Mutating a minibinder against an LprI domain protein

The target is a lysozyme inhibitor LprI N-terminal domain-containing protein from Robiginitomaculum sp.

Target sequence: MKMYYIIFASAALAALATPGGAESVKDGYRPQNAAQRNYKACKVEAITRGRQTVVPFCGALPARPKFPSYDEAWNRTSKGELDIYAQKLASFESDVARYQMCITNRVMADGSLPTITLDYAACADQGAVDQLAQSTEEWGMSCMAYNDSQVGGATYAKSCFPTQ

Starting binder: SMREKIREIKEKDLPAEEVLRRAGELAEEYIERNGITDPEERRNAREFLASAYRAFLEDKEYRREAA

Folding the sequences together gives this model.
Amino acid sequence: MKMYYIIFASAALAALATPGGAESVKDGYRPQNAAQRNYKACKVEAITRGRQTVVPFCGALPARPKFPSYDEAWNRTSKGELDIYAQKLASFESDVARYQMCITNRVMADGSLPTITLDYAACADQGAVDQLAQSTEEWGMSCMAYNDSQVGGATYAKSCFPTQ
Amino acid sequence: SMREKIREIKEKDLPAEEVLRRAGELAEEYIERNGITDPEERRNAREFLASAYRAFLEDKEYRREAA
């Protein structure tokens, strides 16, 4: 059963297209113990523990870029700023992709690591996906606010909503 | 205005169904105001706002459980 992909797909489709196995595993996964239940839910404590667990292998994911809310951007965000934000978002997307690849290749593939370590590492992966989705959403809202605030209805040239 | 509608969703404690219904209305308003005619771009706008407000609902539920 492949990924029954859900609500995150449209807003953060590019980010979620990368983690192919992890998202499929989460959707069909039936936990057998407390660590696996935390993996399935990937609540804050599991994500935090997962981040700590992967640090020796993959380091820390850089802080996600934050962008103005719709209301904050309405009066203050220029086209030039949106271009800069798009570059920051693209850079963070690359950071997430590298982080996910490292978790896959240096942690999940290590047969000597305990199962609970792998379960927490999967939550570190999910946490990274969630952070990219948050920044992608913020950028889209900033872009929408710019387009809505323009006199004469001028539209920002780049799409506010990723095609995928 | 879209600004006021967005503020209302954020500030009021609306049921999930109402939040998602309002997200659909925001998408249609945005599509109309910006003259978006391409069917794929219309779908992308609708999916983006639905996804953004589903994420809002999940964050709200998480914070309530953490309290």
């Amino acid at each position: 059963m492949k990924m029954y992909y859900i609500i995150f797909a449209s807003a953060a489709l590019a980010a979620l297209a990368t983690p192919g196995g992890a998202e499929s595993v989460k959707d069909g996964y039936r936990p057998q113990n407390a660590a696996q239940r935390n993996y399935k839910a990937c609540k804050v404590e599991a994500i935090t523990r997962g981040r700590q667990t992967v640090v020796p292998f993959c380091g820390a994911l850089p802080a996600r870029p934050k962008f103005p809310s719709y209301d904050e951007a309405w009066n203050r965000t220029s086209k030039g700023e949106l271009d800069i934000y798009a570059q920051k978002l693209a850079s963070f997307e690359s950071d997430v992709a590298r982080y996910q690849m490292c978790i896959t290749n240096r942690v999940m593939a290590d047969g000597s690591l305990p199962t609970i370590t792998l379960d927490y590492a999967a939550c570190a992966d999910q946490g990274a996906v969630d952070q990219l989705a948050q920044s992608t959403e913020e950028w889209g809202m900033s872009c929408m606010a710019y387009n809505d605030s323009q006199v004469g209805g001028a539209t920002y040239a780049k799409s506010c909503f990723p095609t995928q | 205005s879209m600004r006021e509608k967005i503020r209302e969703i954020k500030e009021k404690d609306l049921p999930a169904e109402e939040v998602l219904r309002r997200a659909g209305e925001l998408a249609e308003e945005y599509i109309e105001r910006n003259g978006i005619t391409d069917p794929e771009e219309r779908r992308n706008a609708r999916e983006f706002l639905a996804s953004a407000y589903r994420a809002f609902l999940e964050d709200k539920e998480y914070r309530r459980e953490a309290a």

All structures and outcomes here are computed, not measured in an experiment.

Step 1. Should I expect R to L at position 3 and A to W at position 45 to boost the starting binder's affinity?

Prediction: No, expect a large decline. In binder helix 1, R3 lies against target Y70 and W74 and forms a salt bridge with target D71. In helix 3, A45 touches target F161. The variant has no reliable pose, perhaps because tryptophan overfills the alanine's space. The starting design remains the current lead, and a lead is kept until a variant beats it.

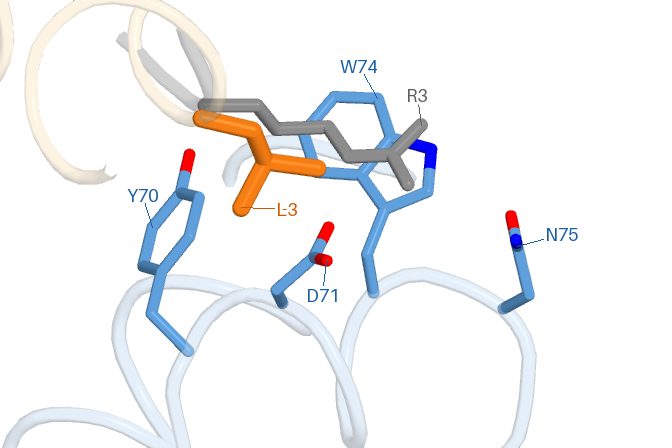
R to L at position 3, overlaid near target Y70, D71 and W74, with the old side chain gray, the new one orange and target residues blue. Dashes in these pictures mark polar contacts in a single prediction; the description keeps to bonds found in a majority of the models.

Step 2. Were the binder to carry L to F at position 49 and E to Y at position 58, how would it fare?

Prediction: Likely worse than the current lead. Both sit in binder helix 3, where L49 meets target M144 and E58 has no lasting partner. The variant's placement is uncertain, but a rigid ring may fit the methionine less well than leucine does.

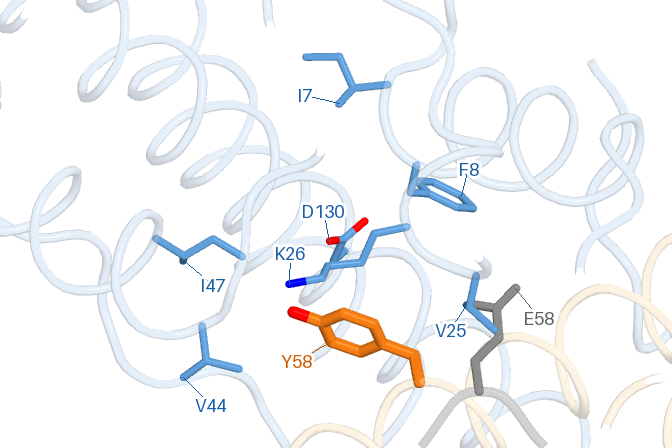
E to Y at position 58, with target F8, V25 and V44.

Step 3. Is my colleague right that E to A at position 47 with L to A at position 49 weakens binding?

Prediction: Yes, greatly, and no clear pose emerges. Binder E47, in helix 3, has no regular contact to lose, so the likelier cause is that alanine at 49 is too short to cover target M144.

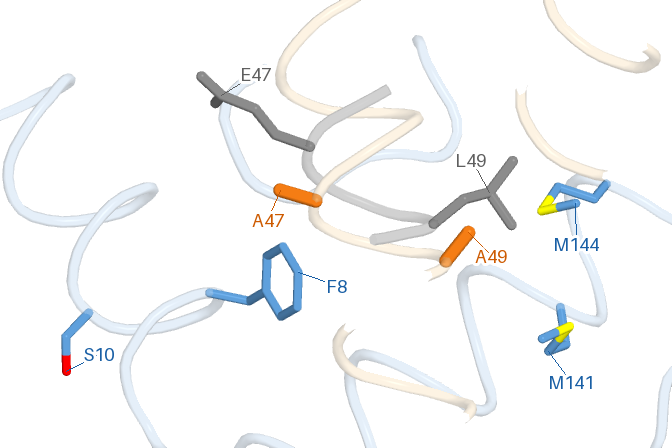
Alanines at positions 47 and 49, with target F8, M141 and M144.

Step 4. Is binding worse or better with M to H at position 2, R to H at position 7 and R to K at position 33?

Prediction: Much worse. Binder M2 only grazes the target, R7 pairs with target D71, and R33 in helix 2 hydrogen-bonds to the backbone of target D148. Histidine, short and mostly neutral, may not sustain the D71 salt bridge, though there is no trustworthy pose to check.

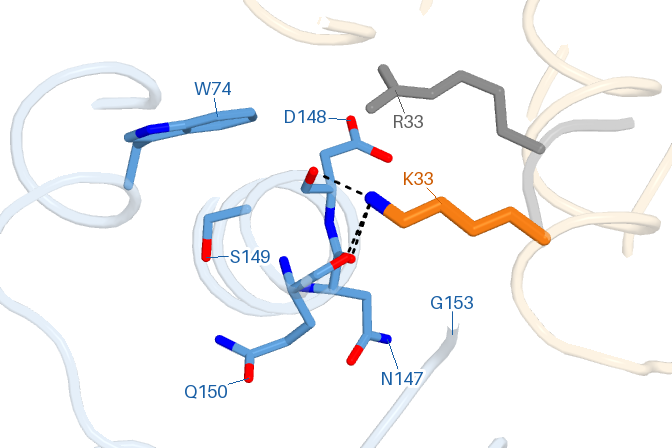
R to K at position 33, with target N147 and D148.

Step 5. How does affinity change with R to Y at position 3 and F to K at position 48?

Prediction: It falls steeply, with no settled pose. Binder F48, in helix 3, rests on target E137, G140, M141, M144 and F161. Lysine would put a charge on this largely nonpolar patch, while tyrosine at 3 cannot form a salt bridge.

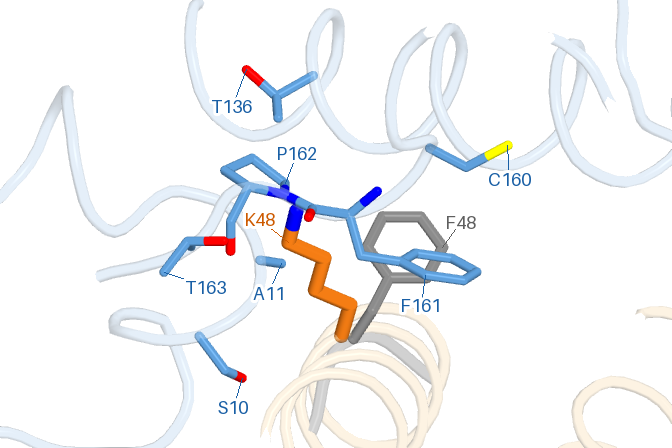
F to K at position 48, overlaid near target T136 and F161.

Step 6. Should I expect a boost from N to S at position 44 and F to I at position 48?

Prediction: No, expect about the same binding, in a different pose. Binder I48 touches target T136 and F161, a smaller footprint than phenylalanine's. Where binder N44 only brushed the target's terminal loop, S44 hydrogen-bonds to the backbone of target F161 and P162. Gains may offset losses, and neither mutation is kept.

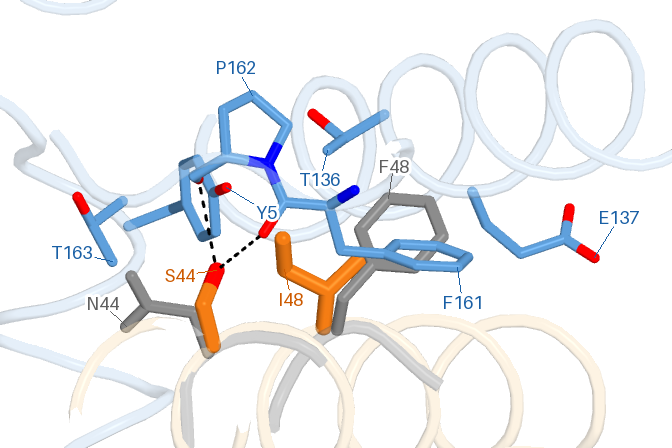
I48 and S44 near target T136, F161 and P162, with the old binder laid onto the new pose.

Step 7. How would a binder with M to L at position 2 and L to R at position 49 fare?

Prediction: Likely far worse than the current lead, with no dependable pose. The mutation at binder position 2 is conservative, so suspicion falls on placing a charged arginine against the nonpolar target M144.

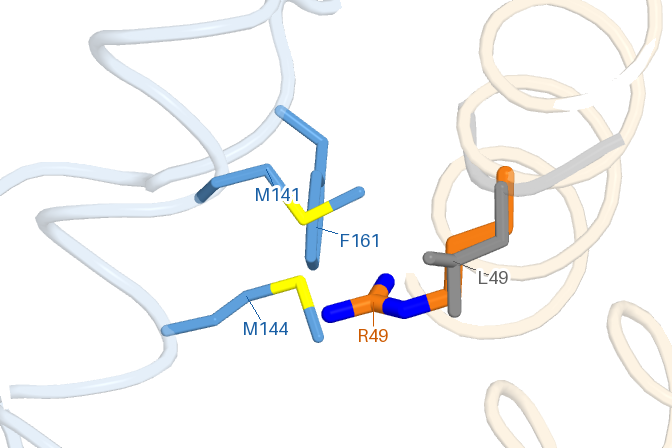
L to R at position 49, overlaid near target M141, M144 and F161.

Step 8. My colleague thinks R to L at position 3 with R to E at position 54 binds more poorly. Is that true?

Prediction: No, it binds more strongly, and this becomes the current lead. The pose shifts, and binder L3 gives up the salt bridge but nestles against target Y70, D71 and W74, whose rings suit a nonpolar neighbor. Binder position 54, in helix 3, has no stable contact before or after, so the contacts do not settle which mutation helps. Leucine's acceptance here points to W45 as the trouble in step 1.

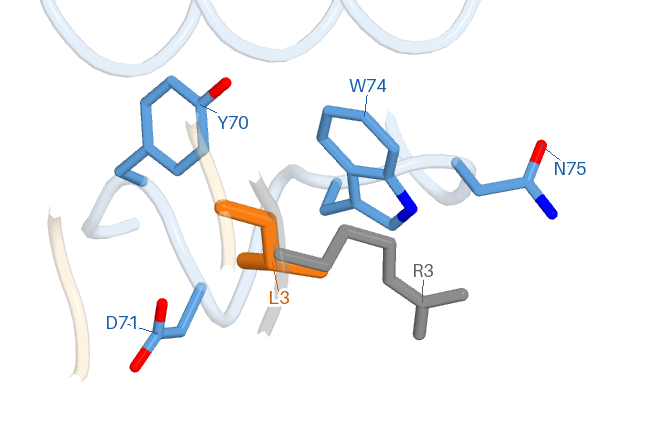
R to L at position 3, with target Y70, D71 and W74.

Step 9. Is binding worse or better with M to H at position 2, I to M at position 6 and R to K at position 33?

Prediction: Much worse, and the binder cannot be placed with confidence. In the current lead, helix 1 residue I6 rests on target Y70, and binder R33 forms a salt bridge with target D148. Lysine keeps that charge, so the mutations near Y70 seem likelier causes.

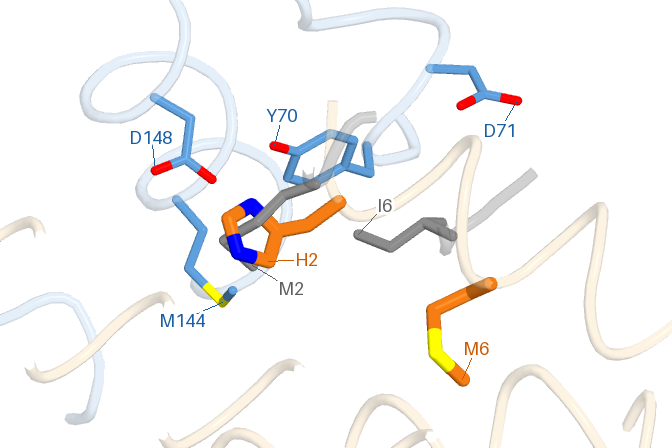
H2 and M6, overlaid near target Y70 and D148.

Step 10. What happens to affinity with I to L at position 6 and K to W at position 10?

Prediction: It drops sharply, leaving no clear pose. Binder K10, in helix 1, forms a salt bridge with target D71, which tryptophan cannot do. Leucine's different branching may also spoil the fit to target Y70.

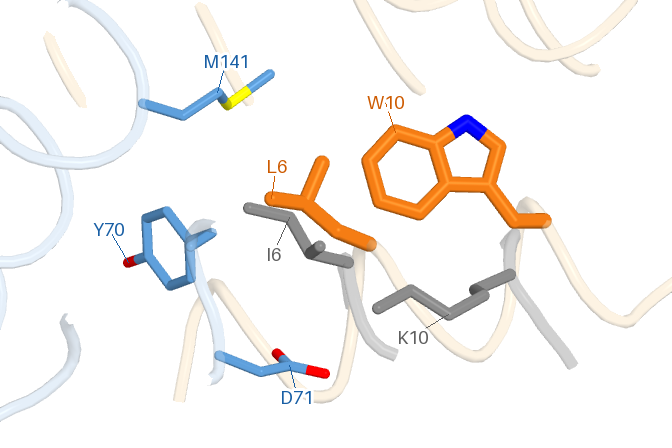
L6 and W10, overlaid near target Y70 and D71.

Step 11. Should I expect N to L at position 34 and L to F at position 49 to boost binding?

Prediction: No, expect a large decline, with no reliable pose. Binder N34, in helix 2, skims target N147, D148 and T155, polar surroundings that offer leucine little. Phenylalanine at 49 also featured in step 2's loss, again suggesting a poor match for target M144.

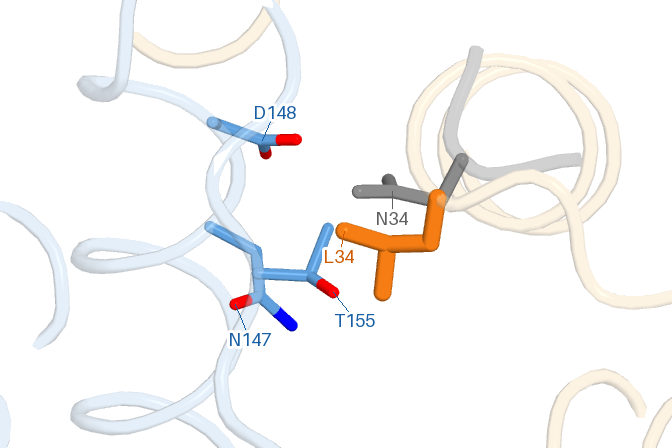
N to L at position 34, overlaid near target N147, D148 and T155.

Step 12. Were the binder to carry R to Y at position 33 and E to Y at position 41, how would it fare?

Prediction: Likely far worse than the current lead, and its pose is uncertain. Binder E41, in helix 3, has no consistent partner, so losing the positive charge opposite target D148 is the more plausible cause.

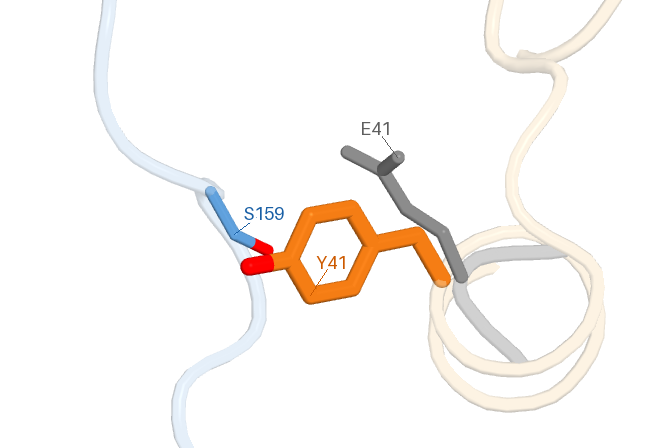
E to Y at position 41, overlaid near target S159.

Step 13. Is my colleague right that R to K at position 7, Y to V at position 30 and Y to F at position 53 weaken binding?

Prediction: Yes, by a wide margin, with no settled pose. Binder Y30, in helix 2, spans target M144, N147, D148 and F161 and hydrogen-bonds to N147. Valine lacks both the reach and the hydroxyl. The other mutations seem milder, since K7 stays positive and binder Y53 hardly meets target M141.

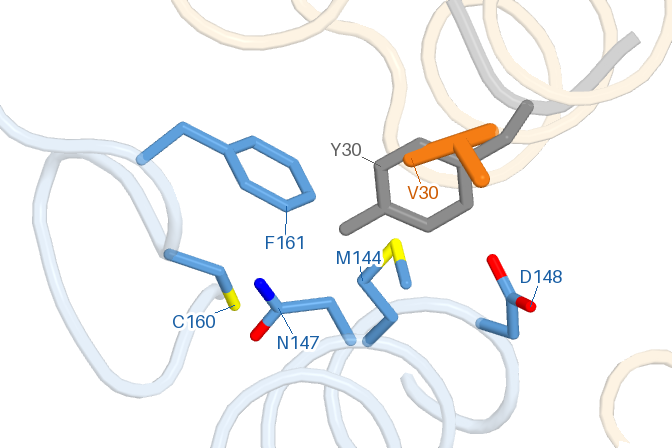
Y to V at position 30, with target M144, N147 and F161.

Step 14. Is binding worse or better with M to V at position 2 and R to E at position 7?

Prediction: Much worse, and no convincing pose is found. Binder M2 has little contact to lose, but glutamate at 7 probably turns the attraction to target D71 into repulsion.

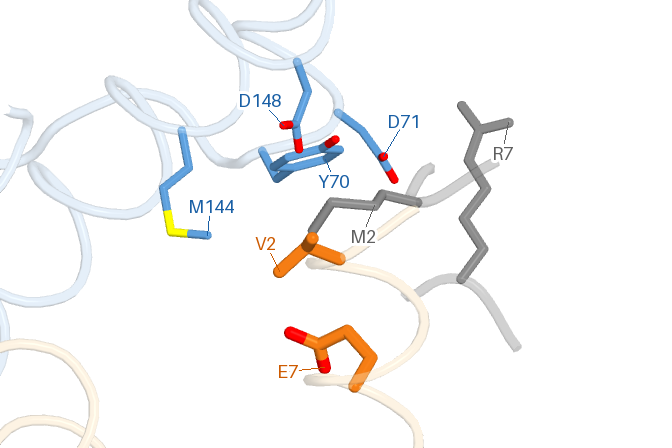
V2 and E7, with target Y70, D71 and D148.

Step 15. How does affinity respond to L to Q at position 3, E to D at position 41 and E to I at position 58?

Prediction: It falls steeply. In a shifted pose, binder Q3 keeps target Y70 and W74 but leaves D71, and binder F48 loses target M141. Binder D41, M2 and Y53 gain target K158, Y70 and M141 respectively, while I58 finds no partner. These mixed changes do not explain so large a drop.

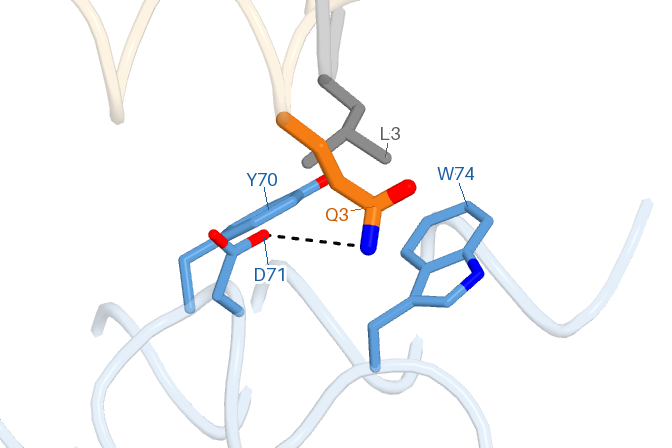
L to Q at position 3, with target Y70, D71 and W74.

Step 16. Should I expect a boost from R to K at position 33 and N to R at position 44?

Prediction: Yes, a large boost is likely, and this becomes the current lead. Binder K33 keeps the salt bridge to target D148 and adds a hydrogen bond to its backbone. Binder R44 lies against target F161, an aromatic surface that can suit arginine's long, flat-tipped side chain. As the pose shifts, binder N34 hydrogen-bonds to the backbone of target A154, and binder E41 to target S159. Neither mutation earns sole credit, but the losses in steps 4 and 9 now seem due to lysine's companions.

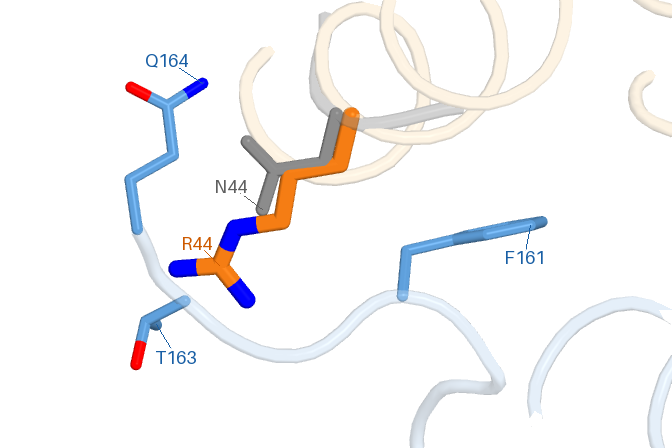
N to R at position 44, with target F161, T163 and Q164.

Step 17. How would a binder with I to V at position 6 and Y to V at position 30 fare?

Prediction: Likely far worse than the current lead, with no dependable pose. Both side chains shrink, probably weakening the packing on target Y70, M144 and F161, and valine cannot supply the hydrogen bond to target N147.

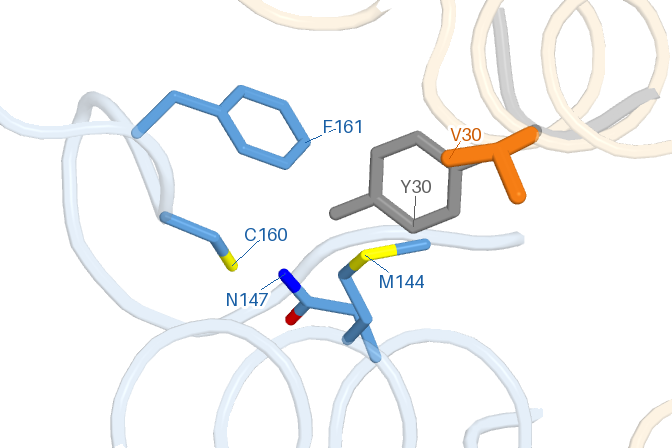
Y to V at position 30, overlaid near target M144, N147 and F161.

Step 18. My colleague thinks M to I at position 2, L to R at position 3 and E to R at position 47 weaken binding. Is that true?

Prediction: No, this variant binds more strongly and becomes the current lead. Binder I2 touches target Y70 as well as D148, and binder R3 regains its salt bridge with target D71, while binder K10 loses its own. Where E47 only grazed target F8, binder R47 hydrogen-bonds to the backbone of target Q164, and binder F48 adds target P162. Better anchoring at both sites may explain the gain.

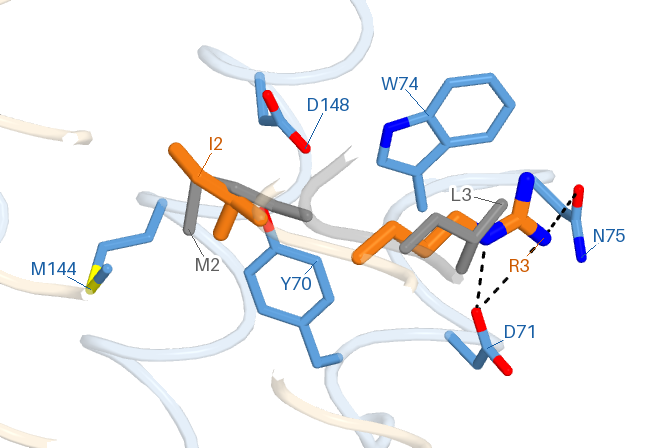
R3 and I2, with target Y70, D71, W74 and D148.

Step 19. Is binding worse or better with Y to E at position 30 and S to A at position 51?

Prediction: Much worse, with no reliable pose. Binder S51, in helix 3, has no lasting contact, so the likely cause is trading an aromatic ring for a charge beside target M144 and F161.

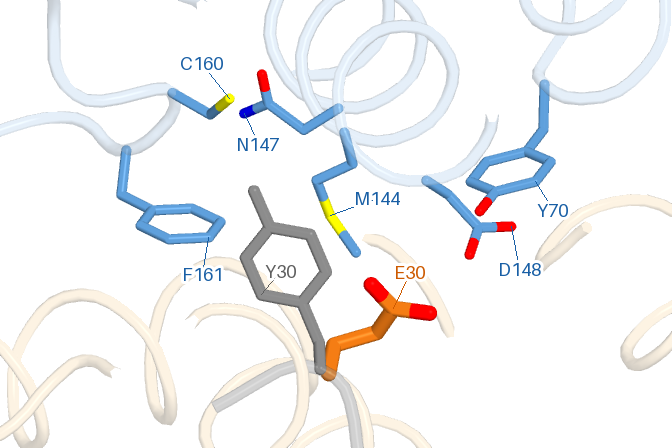
Y to E at position 30, overlaid near target M144, N147 and F161.

The best design is the lead from step 18, predicted to bind far better than the start, with a confidently modelled interface. It carries I2, K33, R44, R47 and E54, with position 3 back to arginine.

Final binder: SIREKIREIKEKDLPAEEVLRRAGELAEEYIEKNGITDPEERRRARRFLASAYEAFLEDKEYRREAA

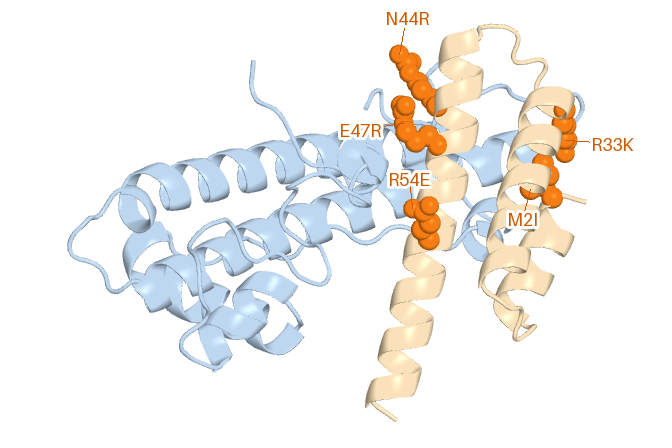
The final complex, with the target pale blue, the binder pale orange and side chains that differ from the start as orange spheres.

Mutations always came in groups, so preferences at single positions are inferences. The predictions favor nonpolar cover for target M141, M144 and F161, supplied by binder F48, L49, a small A45 and Y30, which also hydrogen-bonds to target N147. Isoleucine at 48 held level only alongside S44 in another pose. Target Y70 and W74 suit isoleucines at binder positions 2 and 6, and arginine or leucine at 3.

Around these patches, the predictions favor positive binder side chains: R3 and R7 for target D71, K33 for target D148, and R44 and R47 along the target's terminal loop. They disfavor charges at binder positions 30, 48 and 49, smaller residues at 30 or 49, added bulk at 45 or 49, and removing the positive charge at 7 or 33.